Minibinder mutations against a putative pre-16S rRNA nuclease

The target is a putative pre-16S rRNA nuclease from the Terrabacteria group.

Target sequence: MRLLGLDLGTKTLGVAISDLTLTIANPLTTIRFNEADYDSLLPKIKELVVNEKISKLILGLPKNMNNTIGSRAEETILFKEKLEEYLNMEVVLQDERRSTIEATNYMLEANVSRKKRKQKIDGLAAAIILQTYLDRMKGR

Starting minibinder: SLADRRDKALAARLLHRFIRAGREFGAAQDAVNAAEPGSPENRRLQRVSQRRKENAERILGQYWEVQDRRFEREMREARERQ

The predicted pose of the binder on its target:
Amino acid sequence: MRLLGLDLGTKTLGVAISDLTLTIANPLTTIRFNEADYDSLLPKIKELVVNEKISKLILGLPKNMNNTIGSRAEETILFKEKLEEYLNMEVVLQDERRSTIEATNYMLEANVSRKKRKQKIDGLAAAIILQTYLDRMKGR
Amino acid sequence: SLADRRDKALAARLLHRFIRAGREFGAAQDAVNAAEPGSPENRRLQRVSQRRKENAERILGQYWEVQDRRFEREMREARERQ
């Protein structure tokens, strides 16, 4: 069985997948969608769940930098509920500090050696979220 | 190929190390931001943060070197199939 990590943005869903030993999170893809059209993501996530034999979903819960709940967190909680109902599967919220994601993204953009190809790592934020969950599960 | 399997595994390990190093840098930055500006503690924390940043950048550099090697191999193999 594998786990799927999800990073819900306003127009993108970042996706990561665990290895079979539930130790390492790997970035997988980014799914684009129309703003607020979260329902369109449900069948796409179901396809991944079936094809990759996913047993649990880990959804990042974004908090403000002062650790307060904002409108993004509320939308994420609502999406969790829709996803659980649609898939009949457990969706676990994983707290994630945006400072960690922002610092990681900053270092990616500062890497000058990528000028010619300039690529983002699709699903990196989701992999950070999933890796945090996996590490906590193993007491790390 | 054996070379690509090796590089794929290496890239995965480097990405995992980078994610951890990025979390350490982010935590160090949070500590700097919480400390009194200009204090000796803030200066100490800034030095820690710089070391975390440099470590993460080193790992990321290694990751991109591996991914560039994999991409060039793929392109060469695609041309050879023509």

All structures and effects on binding described here are computed predictions, not measurements.

Step 1 is L15F, in the binder's first helix, where Leu15 rests against target Pro27. All told, the variant is predicted to bind about as well as the starting design, which remains the parent sequence. Phe15 keeps Pro27 and reaches target Leu124 and Ala127, but binder Ile19 loses Leu124. The ring may simply take over surface that its neighbor already covered.

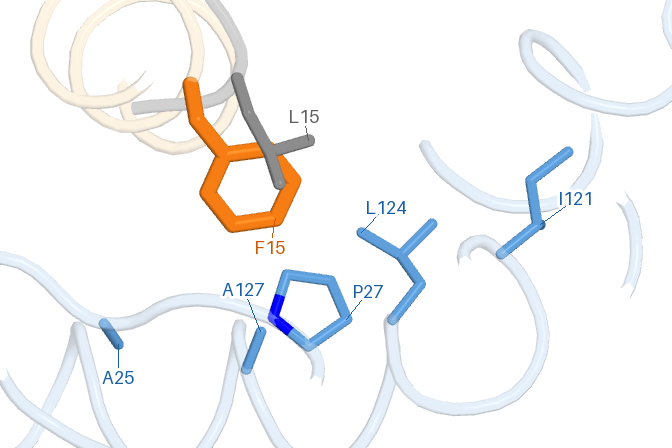
L15F, with the old side chain in gray, the new one in orange, and target residues including Pro27, Leu124 and Ala127 in blue. Only one of the repeated predictions is pictured each time, with dashes for its possible hydrogen bonds; the text counts only contacts that most of the models share.

Step 2 is Y63K, in the second helix, where Tyr63 lies against Ile121 in a target loop. What Y63K does is reduce predicted binding, and it is dropped. The variant cannot be placed reliably on the target, so its contacts are unknown. A flexible, charged lysine is plausibly a poorer cover for isoleucine than an aromatic ring.

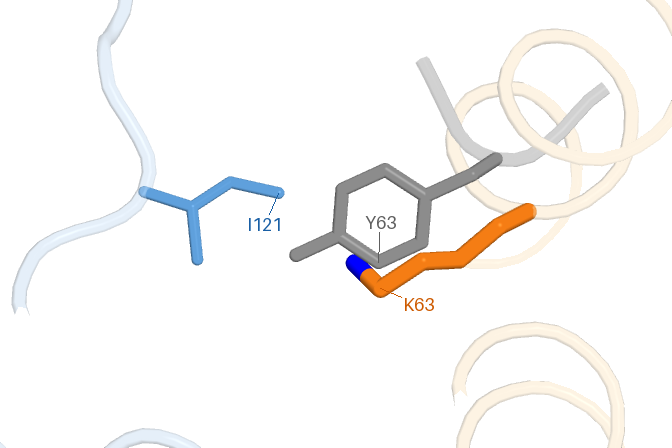
Y63K beside target Ile121.

Step 3 is I19T+G26L, both in the first helix. Ile19 sits among target Leu124, Ala127, Ile128 and Gln131, while Gly26 only grazes target Ser99 and Ala103. In this binder, the pair reduces predicted binding and is not kept. No dependable binding arrangement emerges. Threonine may be too small and polar for the largely hydrophobic patch, or leucine may crowd position 26, but the effects cannot be separated.

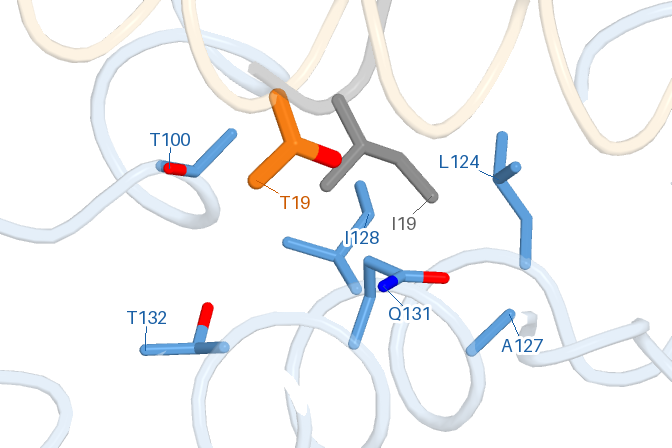
I19T among target Leu124, Ala127, Ile128 and Gln131.

Step 4 is H16R+Q50L. His16, in the first helix, touches target Ile24 and hydrogen-bonds to target Gln131; Gln50, in the second, has no lasting contact. The variant is expected to bind about as strongly as the parent sequence, which stays. Arg16 lies along Gln131, bonds to the backbone of target Thr23 and forms a salt bridge with target Asp135, while Leu50 remains unengaged. The binder shifts, its Ala12 meeting Ile24 and its Leu15 trading Pro27 for Ala127 and Gln131. Binder Ile19 loses Leu124, and binder Arg23 loses its own bridge to Asp135, so gains and losses seem to cancel.

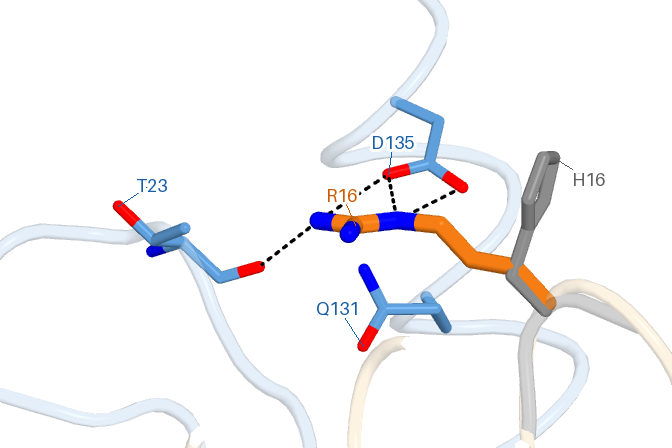
H16R with target Thr23, Gln131 and Asp135, the old binder laid onto the new pose.

Step 5 is L15M, replacing the leucine on target Pro27. The variant is predicted to bind more tightly and becomes the parent sequence. Met15 holds Pro27 and also reaches target Ile121. Its longer, unbranched side chain probably spans the gap between the target's strand and loop without displacing neighboring contacts.

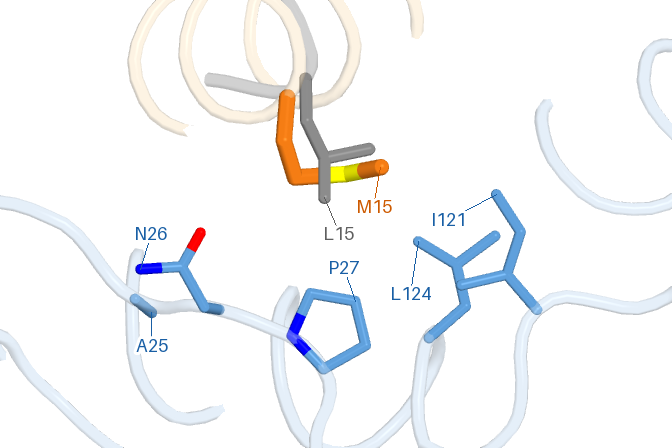
L15M near target Pro27, Ile121 and Leu124.

Step 6 is G26A, at the glycine that skims target Ser99 and Ala103. In the model, G26A appears to leave the binder better at binding, and it is carried forward. Ala26 settles against Ser99 and binder Leu60 picks up target Met107, although binder Asp30 loses its hydrogen bond to Ser99. The methyl group likely fills a small gap, and alanine may also steady the helix.

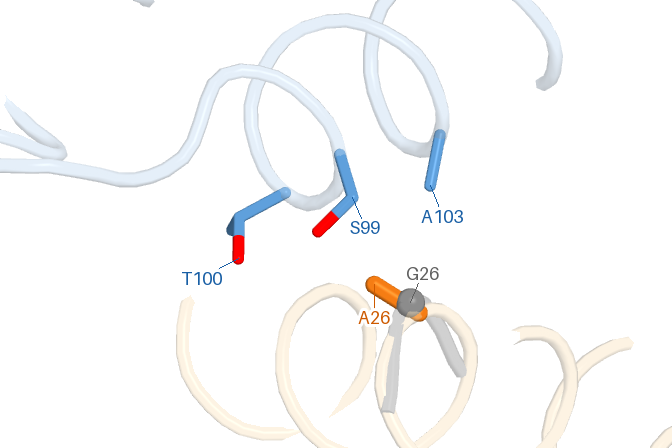
G26A facing target Ser99, Thr100 and Ala103.

Step 7 is F18H, in the first helix, where Phe18 presses on Thr104 and Met107 of a target helix. All told, the variant is predicted to bind far more weakly, and Phe18 stays. The modelled complex is too uncertain to assign contacts. Histidine is smaller and more polar, and probably cannot replace a phenyl ring against methionine and the methyl group of threonine.

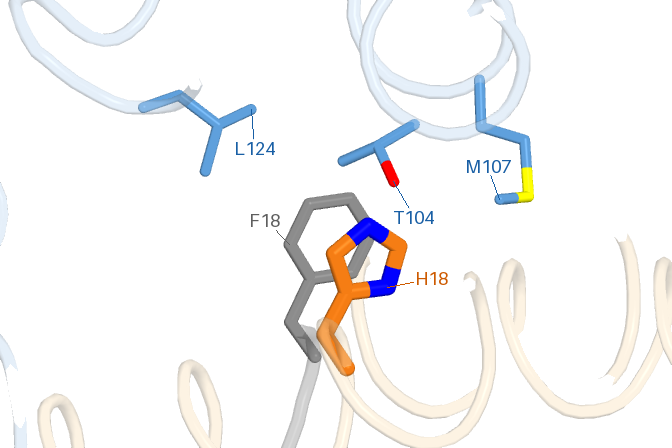
F18H near target Thr104, Met107 and Leu124.

Step 8 is A26H+W64M. Ala26 touches target Ser99, and Trp64, in the second helix, now lies against target Gln119 and Ile121, with a hydrogen bond to Gln119. What the pair does is sharply reduce predicted binding, so it is discarded. His26 contacts and hydrogen-bonds to target Ser99 and Thr100, while Met64 keeps only Ile121. Binder Met15 gains Leu124, and binder Leu60 loses Met107. Losing the broad indole, adding bulk at position 26, or both may outweigh the new hydrogen bonds.

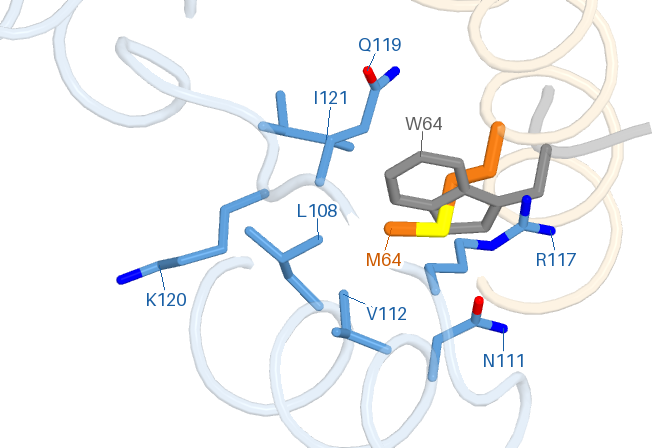
W64M with target residues including Leu108, Asn111, Gln119 and Ile121.

Step 9 is I19M, at the isoleucine that meets target Leu124, Ala127, Ile128 and Gln131. In this binder, I19M reduces computed binding and is left out. Met19 has the same partners, and only the contact between binder Leu60 and target Met107 disappears, so the contacts explain little. The more rigid, branched isoleucine may fit this patch better.

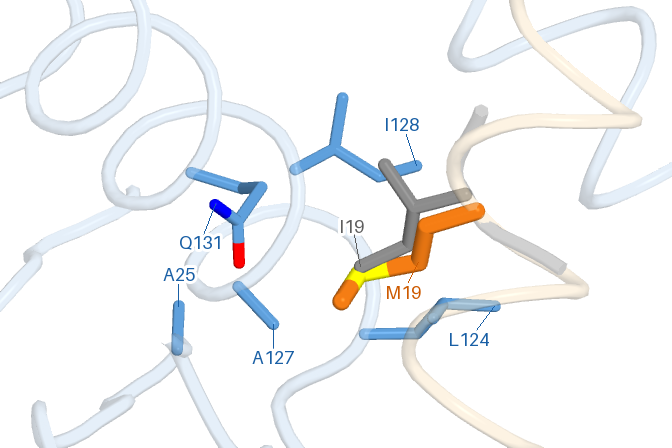
I19M among target Leu124, Ala127, Ile128 and Gln131.

Step 10 is M15F, at the methionine linking target Pro27 and Ile121. The variant is expected to bind much less strongly, and Met15 stays. Phe15 again touches Pro27, Leu124 and Ala127, and misses Ile121. Binder Ala12 gains Ile24 and binder His16 trades Ile24 for a hydrogen bond to Asp135, while binder Ile19 loses Ala127 and binder Ala26 loses Ser99. Phenylalanine matched leucine in step 1, but here it replaces a more favorable residue and seems to disturb the fit along the helix.

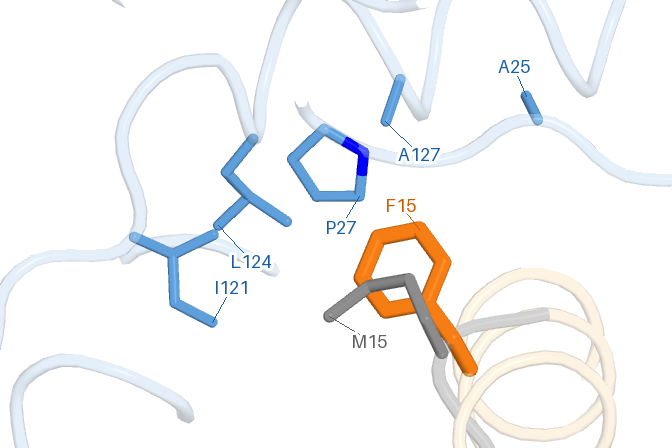
M15F near target Pro27, Ile121, Leu124 and Ala127.

Step 11 is K8E+F25L, both in the first helix. Lys8 has no persistent partner, and Phe25 covers target Ala103 and Met107. The variant is predicted to bind more tightly, and both mutations enter the parent sequence. Leu25 keeps the same partners and Glu8 finds none, so the contacts do not explain the gain. Leucine may fit more comfortably, or the charge reversal may help this arginine-rich binder, but neither is tested alone.

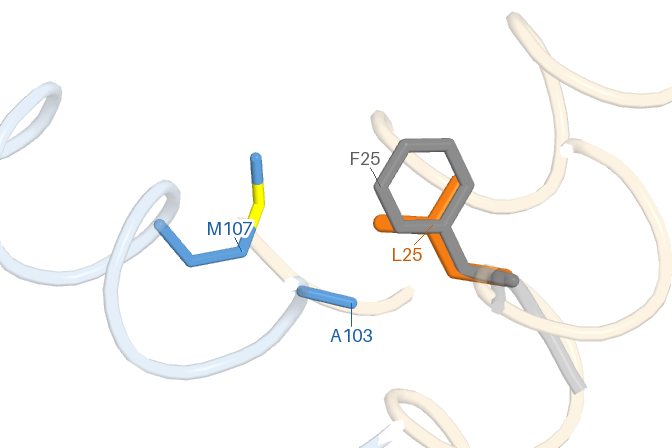
F25L against target Ala103 and Met107.

Step 12 is H16W, where His16 lies against target Ile24 and Gln131. In the model, H16W appears to leave the binder no better or worse at binding, and His16 is retained. Trp16 touches the same residues, suggesting that there is room for a larger ring but little more for it to grip.

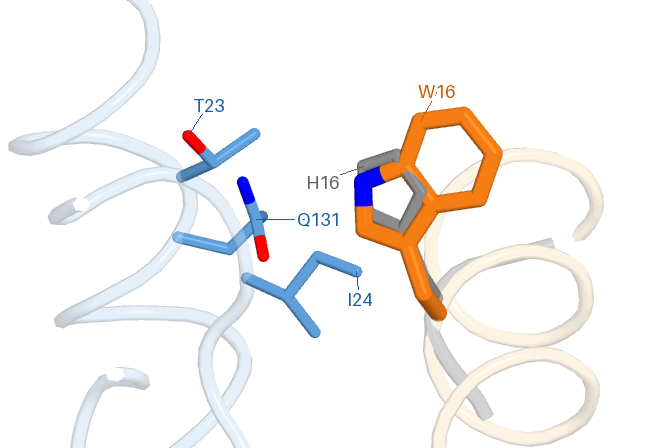
H16W beside target Thr23, Ile24 and Gln131.

Step 13 is F18W, at the phenylalanine on target Thr104 and Met107. All told, the variant is predicted to bind far more weakly and is dropped. Trp18 keeps those partners and adds target Leu108, Ile121 and Leu124, but binder Lys53 loses Met107 and binder Tyr63 loses Ile121. The larger ring may wedge the second helix away from the target, costing more than its own new contacts supply.

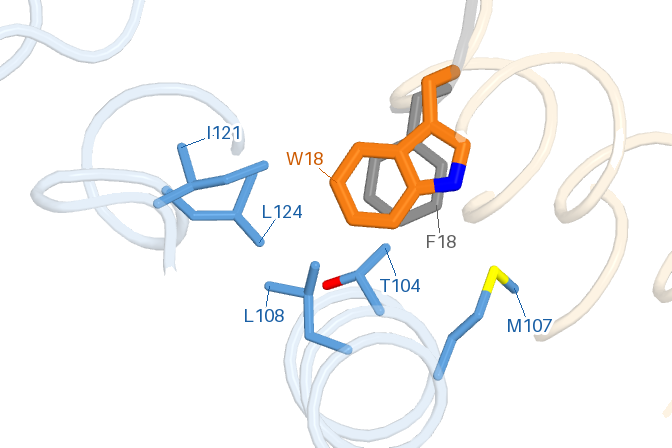
F18W among target Thr104, Met107, Leu108, Ile121 and Leu124.

Step 14 is F18H+Q29L. Phe18 sits on target Thr104 and Met107, and Gln29, farther along the first helix, just brushes target Ala103. What the pair does is greatly reduce predicted binding, leaving the parent sequence in place. His18 touches only Met107, and Leu29 forms no stable contact. Since F18H alone is so costly in step 7, it probably accounts for much of the loss.

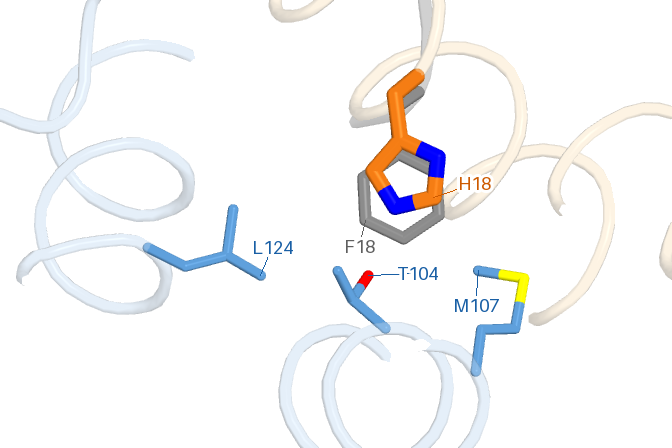
F18H with target Thr104, Met107 and Leu124.

Step 15 is H16A+L60V. His16 contacts target Ile24 and Gln131, and Leu60, in the second helix, contacts target Met107, Leu108 and Asn111. In this binder, the pair strongly reduces predicted binding and is not adopted. Ala16 no longer reaches Gln131, nor Val60 Met107. Binder Phe18 and Trp64 gain Leu108 and binder Arg20 pairs with Asp135, but binder Met15 loses Ile121 and binder Leu25 loses Ala103. The shorter side chains likely leave gaps, though the share of each is unknown.

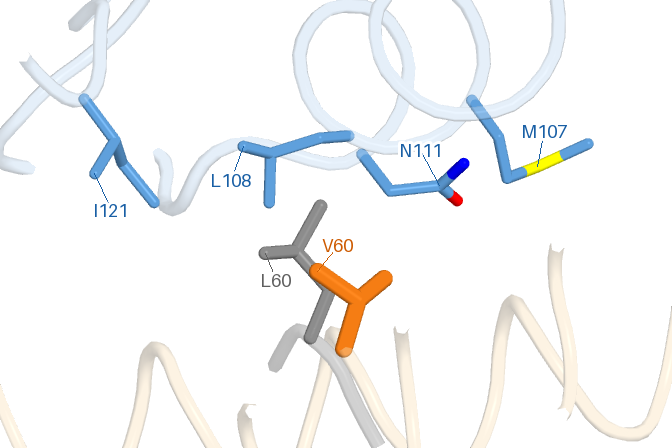
L60V near target Met107, Leu108, Asn111 and Ile121.

Step 16 is A12G+F18Y. Ala12, in the first helix, lightly touches target Ile24 and Asn26, and Phe18 rests on target Thr104 and Met107. The variant is expected to bind much less strongly and is set aside. Gly12 stays marginal, while Tyr18 touches Thr104 and hydrogen-bonds to its backbone but loses Met107. The hydroxyl may pull the ring out of position, and glycine may also weaken the helix.

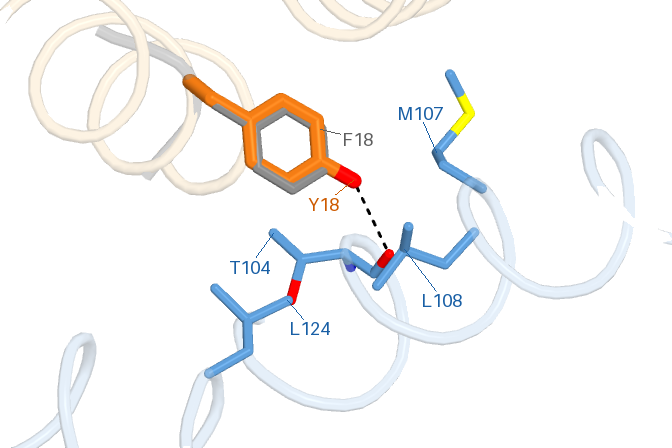
F18Y near target Thr104, Met107, Leu108 and Leu124.

Step 17 is Y63K on the current parent sequence, where Tyr63 still lies against target Ile121. The variant is predicted to bind far less tightly, so Tyr63 stays. Lys63 hardly reaches Ile121, and binder Trp64 loses it too, although binder Phe18 gains Leu108. Together with step 2, this suggests that the tyrosine ring matters for holding the second helix against the target loop.

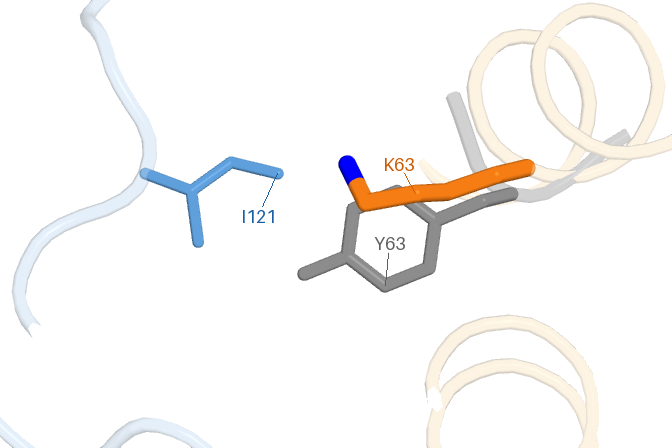
Y63K next to target Ile121.

The best design is the parent sequence from step 11, K8E+L15M+F25L+G26A. It is predicted to bind far better than the starting design, and its interface is modelled with confidence.

Final sequence: SLADRRDEALAARLMHRFIRAGRELAAAQDAVNAAEPGSPENRRLQRVSQRRKENAERILGQYWEVQDRRFEREMREARERQ

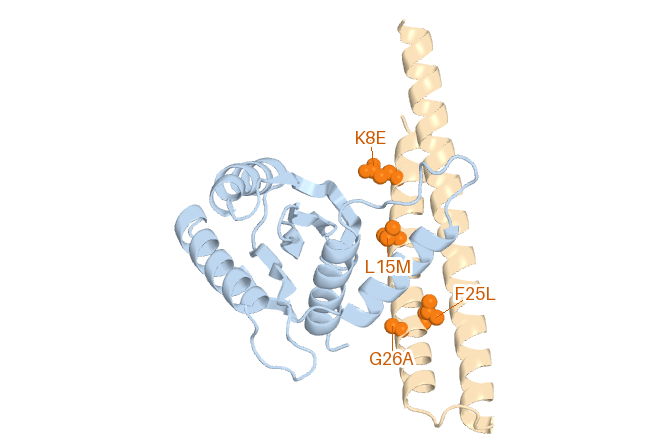
The whole final complex, with the target in pale blue, the binder in pale orange, and the side chains changed by K8E+L15M+F25L+G26A as orange spheres.

The predictions favor a binder that covers this target's hydrophobic surface with closely sized side chains. On the first helix, they favor Phe18 against target Thr104 and Met107, branched Ile19 against target Leu124, Ala127, Ile128 and Gln131, flexible Met15 between target Pro27 and Ile121, and small Ala26 at target Ser99. Leu25 suits target Ala103 and Met107, though its benefit is seen only together with Glu8. On the second helix, they favor aromatic Tyr63 on target Ile121. Trp64 beside it and Leu60 on target Met107, Leu108 and Asn111 also look worth keeping, on the weaker evidence of paired mutations. Binder Lys53, Ala56 and Glu57 complete the cover over Met107, and binder Arg23 supplies a salt bridge to Asp135. Position 16 is more tolerant, accepting tryptophan or, alongside Q50L, arginine.

The predictions disfavor a larger or more polar ring at binder position 18, methionine at 19, lysine at 63, and phenylalanine in place of Met15. Bulk at 26 and shorter side chains at 19, 60 or 64 are also suspect, though tested only in pairs. Extra contacts or hydrogen bonds bring no predicted gain in the variants where a larger side chain makes them at its neighbors' expense.